Engineer: The target is thymidylate synthase from Sphingomonas: MARADLDTPVRRSTSAATAEIDGQLVALDINKGVCYGLNEVGTRIWGLIDAPMSARAISAILVDEYDVDQATAEEQTLDLILELLAAELAISA

The starting nanobody, numbered sequentially along its chain, is: QLQLVESGGGLVQAGGSMRLSCAASRNIVDYNMGWHRQAPGKQRELVAKITAMAIIYADSVKGRFTISRDNTKNTVYLQMNSLKVEDTAVYYCAAREPGDDLEYWGQGTQVTVSS

Predicted complex (target, then binder):
């Protein structure tokens, strides 16, 4: 499984079954047999990767939209991106 | 060094409920916390994970198990309802800081579900 860094663009996989409930994403990874629930910030990131975007670019948007510093945003965004890549809910673009 | 201590395991009848606790030796707000289990003769498997942005469940426990945390008590919980014999395993608490390869594990607690 390829490791992403802050500058690797990623986008949603088209194969994931997803739904949005009360502004939060629920996703099923059919191949690995797990279910994901994203909170508000995670769901915002999911929206941003409708087209290819790097964790660095996502983080800049999050700093503008939330009360978070850039280093924290980068760490948490990359952590989520790596989770989504491992679940095949996102792919490198 | 983060230490994790599980408690709450034991013997329970099928259909019953049990709550596991995992006490951490320090603040866990920035950690990805999870529960794994290992049944005899099987590989350890993820049961549930809670991160800053997501909660993840294995399909086999979805709708029956709930992971939660209380950061004021440095504690993570696994509420297990509608238990099945197949849920019999040693349950381990795990923690990992985002961006770090090091994962911390508790000693495990036995859960035995009898029919």
């Amino acid at each position: 499984m390829a490791r992403a860094d802050l500058d690797t663009p990623v986008r949603r996989s088209t194969s994931a079954a997803t739904a949005e409930i009360d502004g939060q994403l629920v996703a099923l990874d059919i191949n690995k047999g797990v279910c994901y629930g994203l909170n508000e910030v995670g769901t915002r990131i999911w929206g941003l990767i409708d087209a290819p975007m790097s964790a660095r670019a996502i983080s800049a948007i999050l700093v503008d939209e939330y009360d978070v510093d850039q280093a924290t945003a980068e760490e948490q965004t990359l952590d989520l991106i790596l989770e989504l890549l491992a679940a095949e809910l996102a792919i490198s673009a | 060094q983060l230490q994790l201590v599980e408690s709450g395991g034991g013997l329970v009848q099928a259909g019953g409920s049990m709550r596991l606790s995992c006490a951490a030796s320090r603040n866990i707000v920035d950690y990805n916390m999870g529960w794994h289990r290992q049944a005899p003769g099987k590989q350890r498997e993820l049961v549930a994970k809670i991160t800053a942005m997501a909660i993840i469940y294995a399909d086999s426990v979805k709708g029956r198990f709930t992971i939660s945390r209380d950061n004021t008590k440095n504690t993570v919980y696994l509420q297990m309802n509608s238990l099945k014999v197949e849920d019999t395993a040693v349950y381990y608490c795990a923690a990992r800081e985002p961006g770090d390869d090091l994962e911390y594990w508790g000693q495990g607690t036995q859960v035995t579900v009898s029919s």

Analyst: All structures and outcomes here are computed predictions, and none comes from a laboratory measurement.

Engineer: Does M53G+G99V in the binder make its association with the target less stable?

Analyst: Yes, the predicted association is far less stable. Binder M53, in CDR2, lies against target V41, G42, I45, Q76 and L80, while G99, in CDR3, has no consistent contact. The variant cannot be placed reliably. Glycine may leave that largely hydrophobic patch empty, but this round cannot separate the mutations.

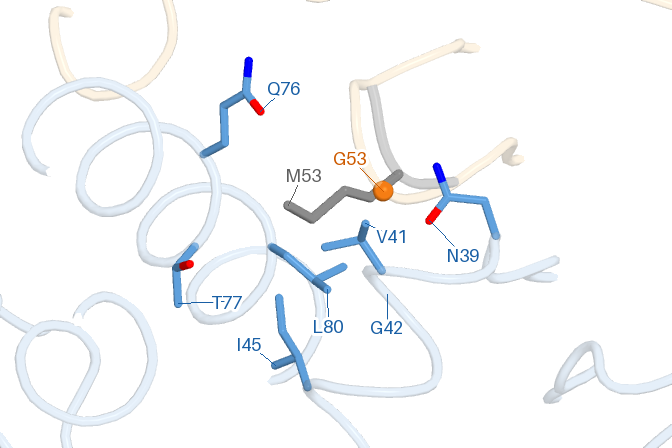
M53G is shown with the old side chain gray, the new residue orange, and target N39, V41, I45, Q76 and L80 blue. Here and below, any dashes link polar atoms that lie close in one sampled model; the text goes by what most predictions agree on, which may be fewer bonds.

Engineer: Does A54L+P98D improve on the starting design?

Analyst: No, predicted binding is far worse. Binder A54 originally grazes target G37 and L38, and P98 rests on target E75 and D79. The variant has no dependable binding mode. Aspartate could repel those acids, or leucine could crowd the interface.

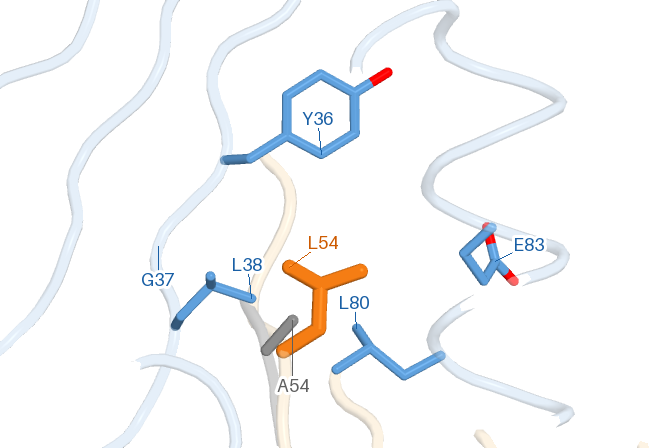
A54L is shown beside target Y36, G37, L38, L80 and E83.

Engineer: Does R96K make it bind better?

Analyst: No, predicted binding stays about the same. Binder R96 forms a salt bridge with target D79, whereas lysine keeps the charge but finds no lasting partner. The bridge appears dispensable.

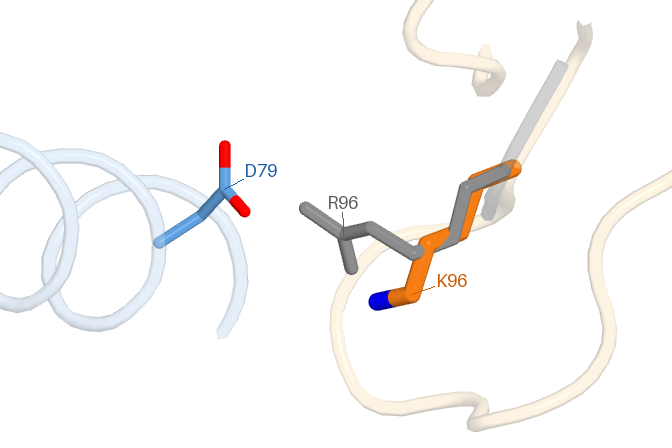
R96K is shown with target D79.

Engineer: Does I55K give a better or a worse binder?

Analyst: Neither, it is predicted to be comparable. Both residues hydrogen-bond to target G37 backbone to backbone, an interaction that needs no particular side chain.

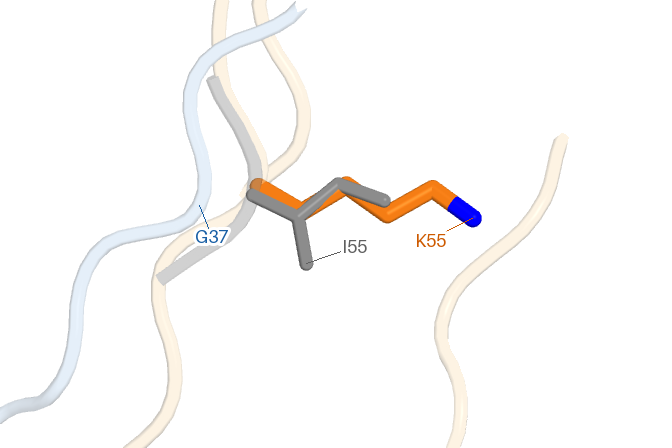
I55K is shown with target G37.

Engineer: Good or bad for binding: M53L+I55M?

Analyst: Neither, by prediction. The backbone bonds to target N39 and G37 survive. Binder L53 loses target G42 and I45 but still meets V41, Q76 and L80, so it may cover enough of the patch.

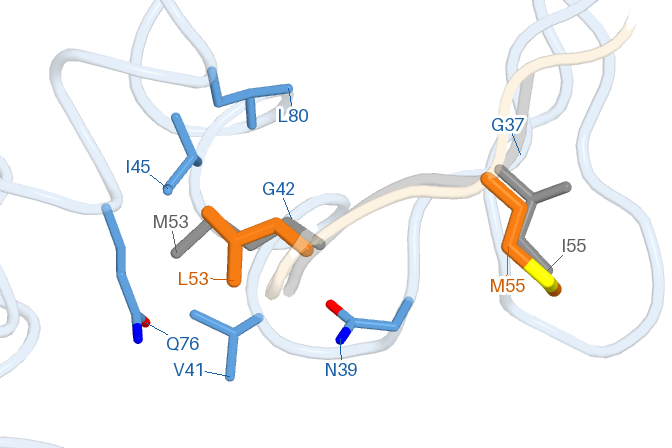
M53L+I55M is shown with target G37, N39, V41, I45, Q76 and L80.

Engineer: Does K49Y+I56L destabilize the association?

Analyst: Yes, it is predicted to be far less stable. Binder K49 forms a salt bridge with target E83, and I56 sits against target V34 and Y36. No trustworthy placement emerges after the change. Losing the positive charge is a plausible cause, though leucine's different shape may contribute.

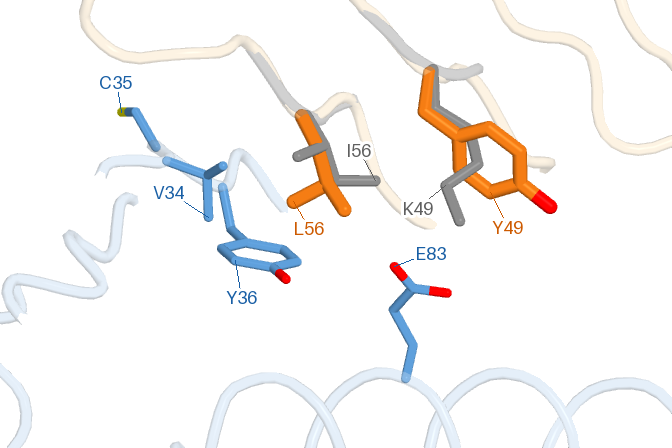
K49Y+I56L is laid onto the earlier design's pose, beside target V34, C35, Y36 and E83.

Engineer: Does G99V alone improve binding?

Analyst: Yes, predicted binding improves, making this the best design so far. Where glycine had no regular partner, valine touches target E75, L78, D79 and L82, and its backbone hydrogen-bonds to R3 and D79. Binder D101 also gains a salt bridge with target R3. Valine seems to anchor CDR3 against the helix, which points to M53G as the problem in the first round.

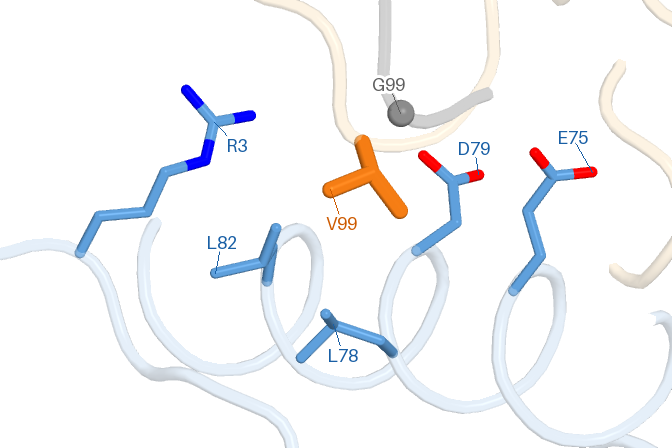
G99V is shown with target R3, E75, L78, D79 and L82.

Engineer: With G99V carried forward, does P98N make it bind better?

Analyst: No, it is predicted to bind far worse. Asparagine keeps proline's contact with target E75 but loses D79, and binder V99 lets go of target R3, E75 and L78. Proline's rigid ring probably holds the loop where its neighbor can engage.

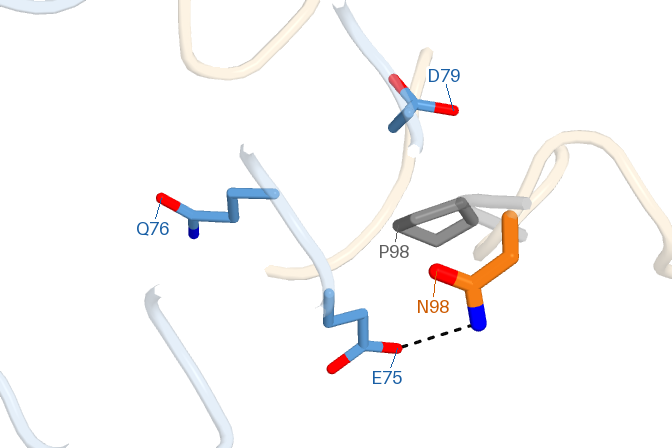
P98N is shown beside target E75, Q76 and D79.

Engineer: Is the binder better or worse with A58L+V99N?

Analyst: Neither, the prediction is comparable. Binder position 58 only skims target G33 and V34 either way. N99 keeps target L78 and hydrogen-bonds to the E75 backbone, perhaps offsetting the loss of valine's other contacts and binder D101's salt bridge.

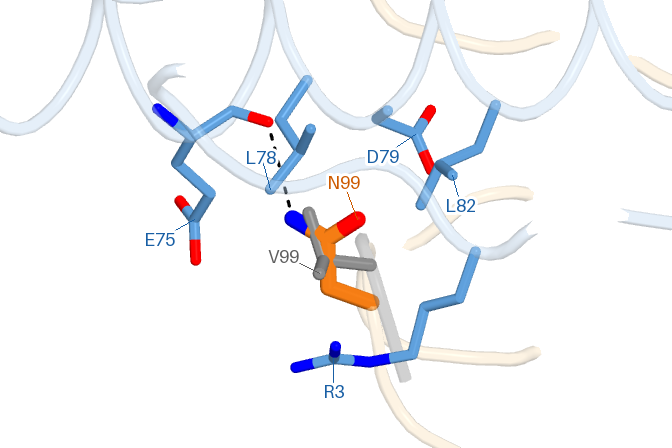
V99N is shown with target R3, E75, L78, D79 and L82.

Engineer: Is I55N good or bad for binding?

Analyst: Neither, as modelled. The backbone bond to target G37 persists. Binder A54 gains contact with target L38, while binder V99 loses its bond to target R3.

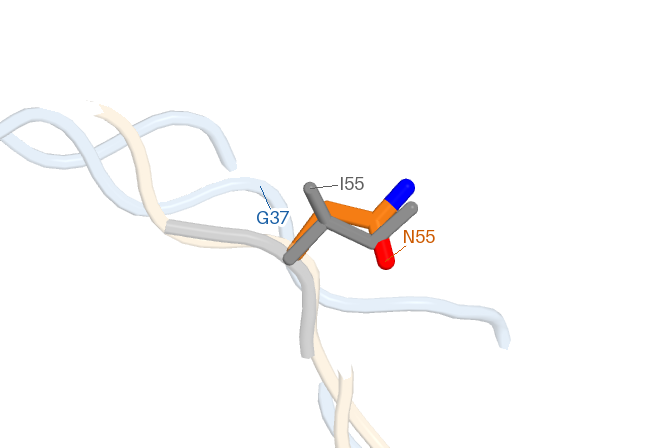
I55N is shown beside target G37.

Engineer: Does R96W+V99L make the association less stable?

Analyst: No, predicted stability is about the same. Tryptophan gives up the salt bridge to target D79, and binder D101 loses its own to target R3. Leucine lacks valine's backbone bonds but still covers target E75, L78 and D79, which may suffice.

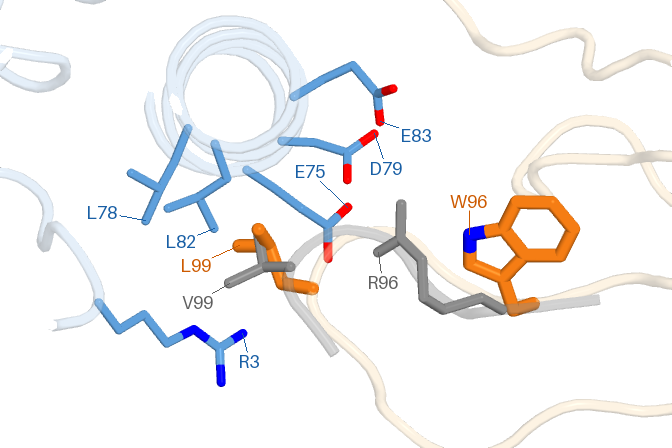
R96W+V99L is shown with target R3, E75, L78, D79, L82 and E83.

Engineer: Does A52Q improve binding?

Analyst: No, it makes predicted binding worse. Glutamine retains alanine's backbone bond to target N39 and adds contact with Q76, so the contacts don't explain the decline.

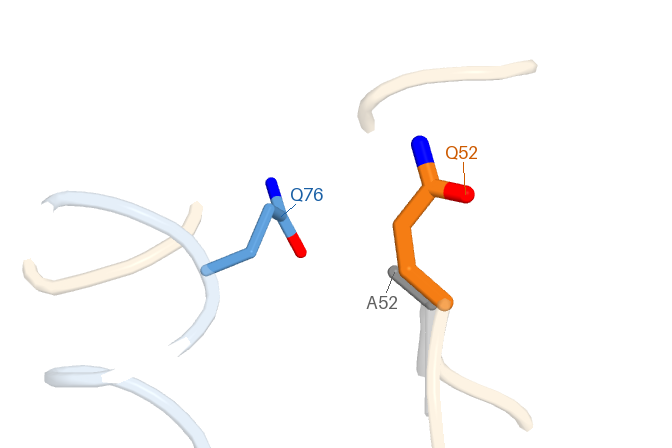
A52Q is shown with target Q76.

Engineer: Does K49Y+A54Q make it bind better?

Analyst: No, it is expected to bind far worse. Binder K49's salt bridge to target E83 goes, a larger residue replaces A54 beside target G37 and L38, and the binding mode becomes uncertain. Both pairs containing K49Y fare badly, which casts suspicion on it without isolating it.

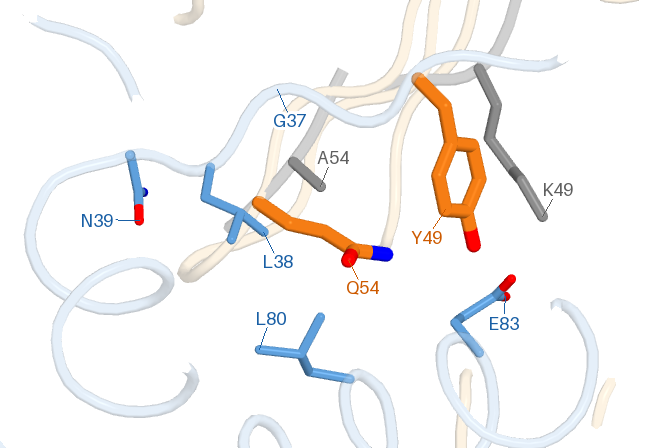
K49Y+A54Q is shown with target G37, L38, N39, L80 and E83.

Engineer: Does A54L alone give a better or a worse binder?

Analyst: A worse one, by prediction. Alanine hardly reaches the target, whereas leucine presses on target Y36, L38, L80 and E83. Extra contact need not help: the bulk may strain the neighboring backbone pairing or shield charged E83 from water.

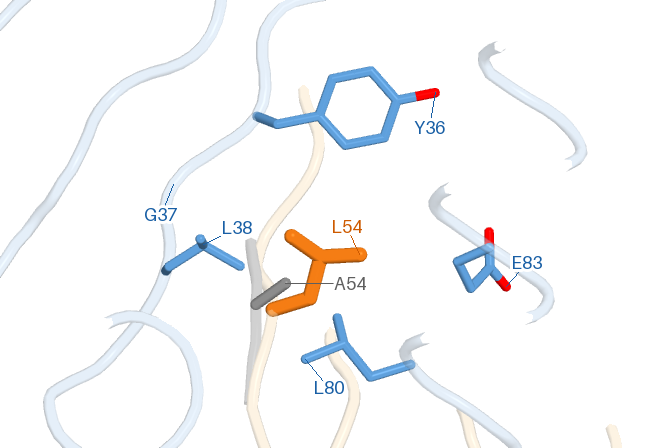
A54L is shown with target Y36, G37, L38, L80 and E83.

Engineer: Good or bad for binding: I56M?

Analyst: Neither, in the prediction. Methionine keeps target Y36 and trades V34 for E83, while binder D59, in the framework, also loses target V34. A flexible hydrophobic side chain seems acceptable here.

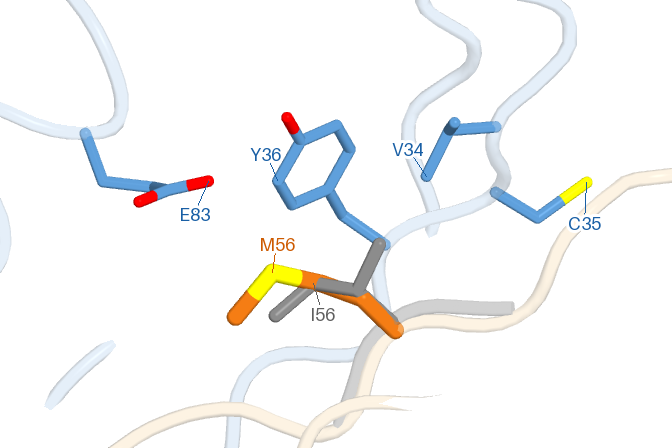
I56M is shown beside target V34, C35, Y36 and E83.

Engineer: Does I56T make the association less stable?

Analyst: Yes, predicted stability falls. Threonine touches target V34 and Y36 just as isoleucine does, so the contacts alone give no reason. Its polar hydroxyl probably suits that hydrophobic surface poorly.

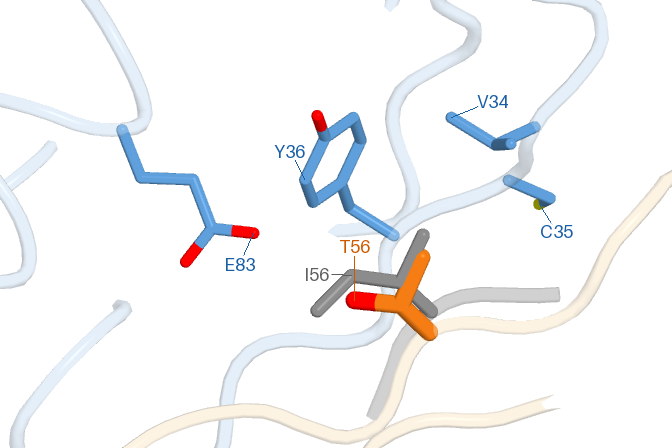
I56T is shown with target V34, C35, Y36 and E83.

Engineer: Does I56V+Y57A improve binding?

Analyst: Yes, predicted binding improves, and both join G99V in the best design so far. Binder V56 still lies on target V34 and Y36, and A57 keeps the backbone bond to target C35. Valine resembles threonine without the hydroxyl, but the unchanged contacts don't explain the gain, and neither mutation can take sole credit.

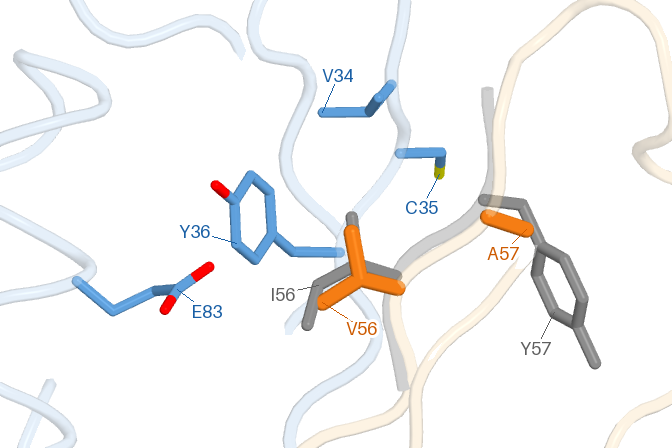
I56V+Y57A is shown with target V34, C35, Y36 and E83.

Engineer: Does adding M53Y make it bind better?

Analyst: Yes, predicted binding goes up, so M53Y is kept. Tyrosine preserves the backbone bond to target N39 and the contacts with G42, I45, Q76 and L80. It also reaches V41, which methionine misses in the preceding design, and binder P98 gains target Q76. The broad aromatic ring likely fills the patch more fully.

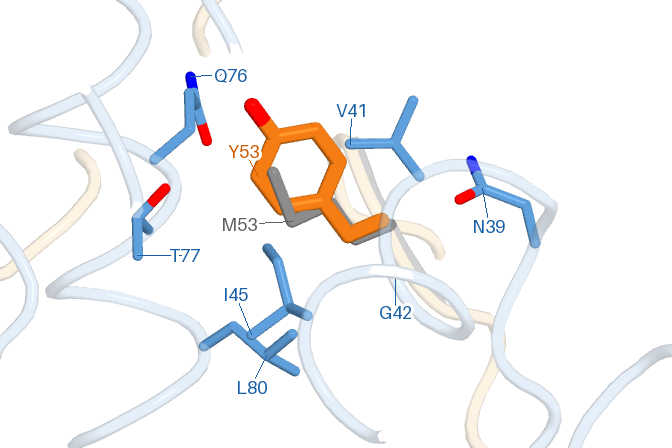
M53Y is shown with target N39, V41, G42, I45, Q76 and L80.

Engineer: Is the binder better or worse with Y53H?

Analyst: Worse, by prediction. Histidine keeps the backbone bond but loses target I45 and L80. Binder P98 and V99 also lose target Q76 and E75, respectively. A smaller, more polar ring appears to match this hydrophobic surface less well.

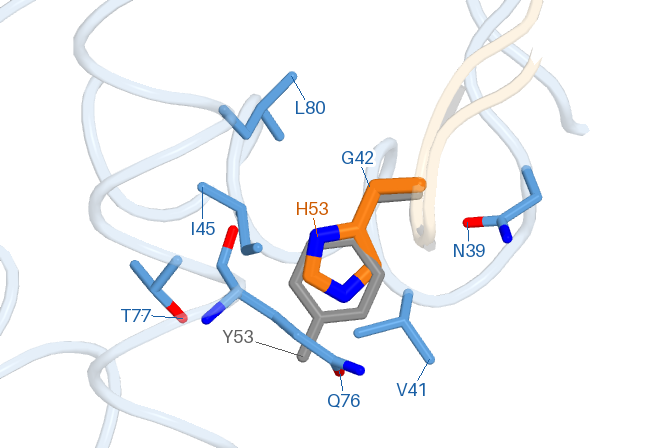
Y53H is shown beside target N39, V41, G42, I45, Q76 and L80.

Engineer: Which design is best overall?

Analyst: M53Y+I56V+Y57A+G99V, which has a confidently modelled interface and far better predicted binding than the start: QLQLVESGGGLVQAGGSMRLSCAASRNIVDYNMGWHRQAPGKQRELVAKITAYAIVAADSVKGRFTISRDNTKNTVYLQMNSLKVEDTAVYYCAAREPVDDLEYWGQGTQVTVSS

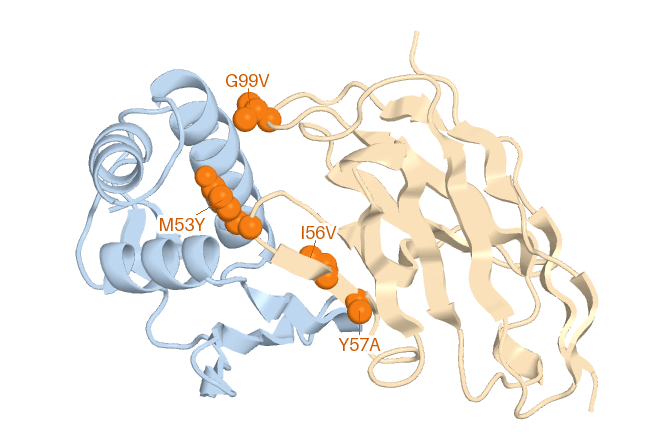
The whole final complex shows the target pale blue, the binder pale orange, and side chains differing from the start as orange spheres.

Engineer: What does this target want from a binder?

Analyst: The predictions favor backbone pairing of binder positions 53, 55, 57 and 59 with target N39, G37, C35 and G33. Along that stretch, binder 53 does best with a large, mostly hydrophobic side chain, tyrosine above all, and 56 with a nonpolar one. Alanine suits 52 and 54, while 55 tolerates variety.

Against the target helix, they favor proline at binder 98 and a side chain at 99 that reaches target L78, as valine, leucine and asparagine do. Binder K49 is probably worth keeping opposite target E83, whereas R96 is replaceable. They disfavor bulk at 52 or 54, glycine or histidine at 53, threonine at 56, and giving up the proline at 98.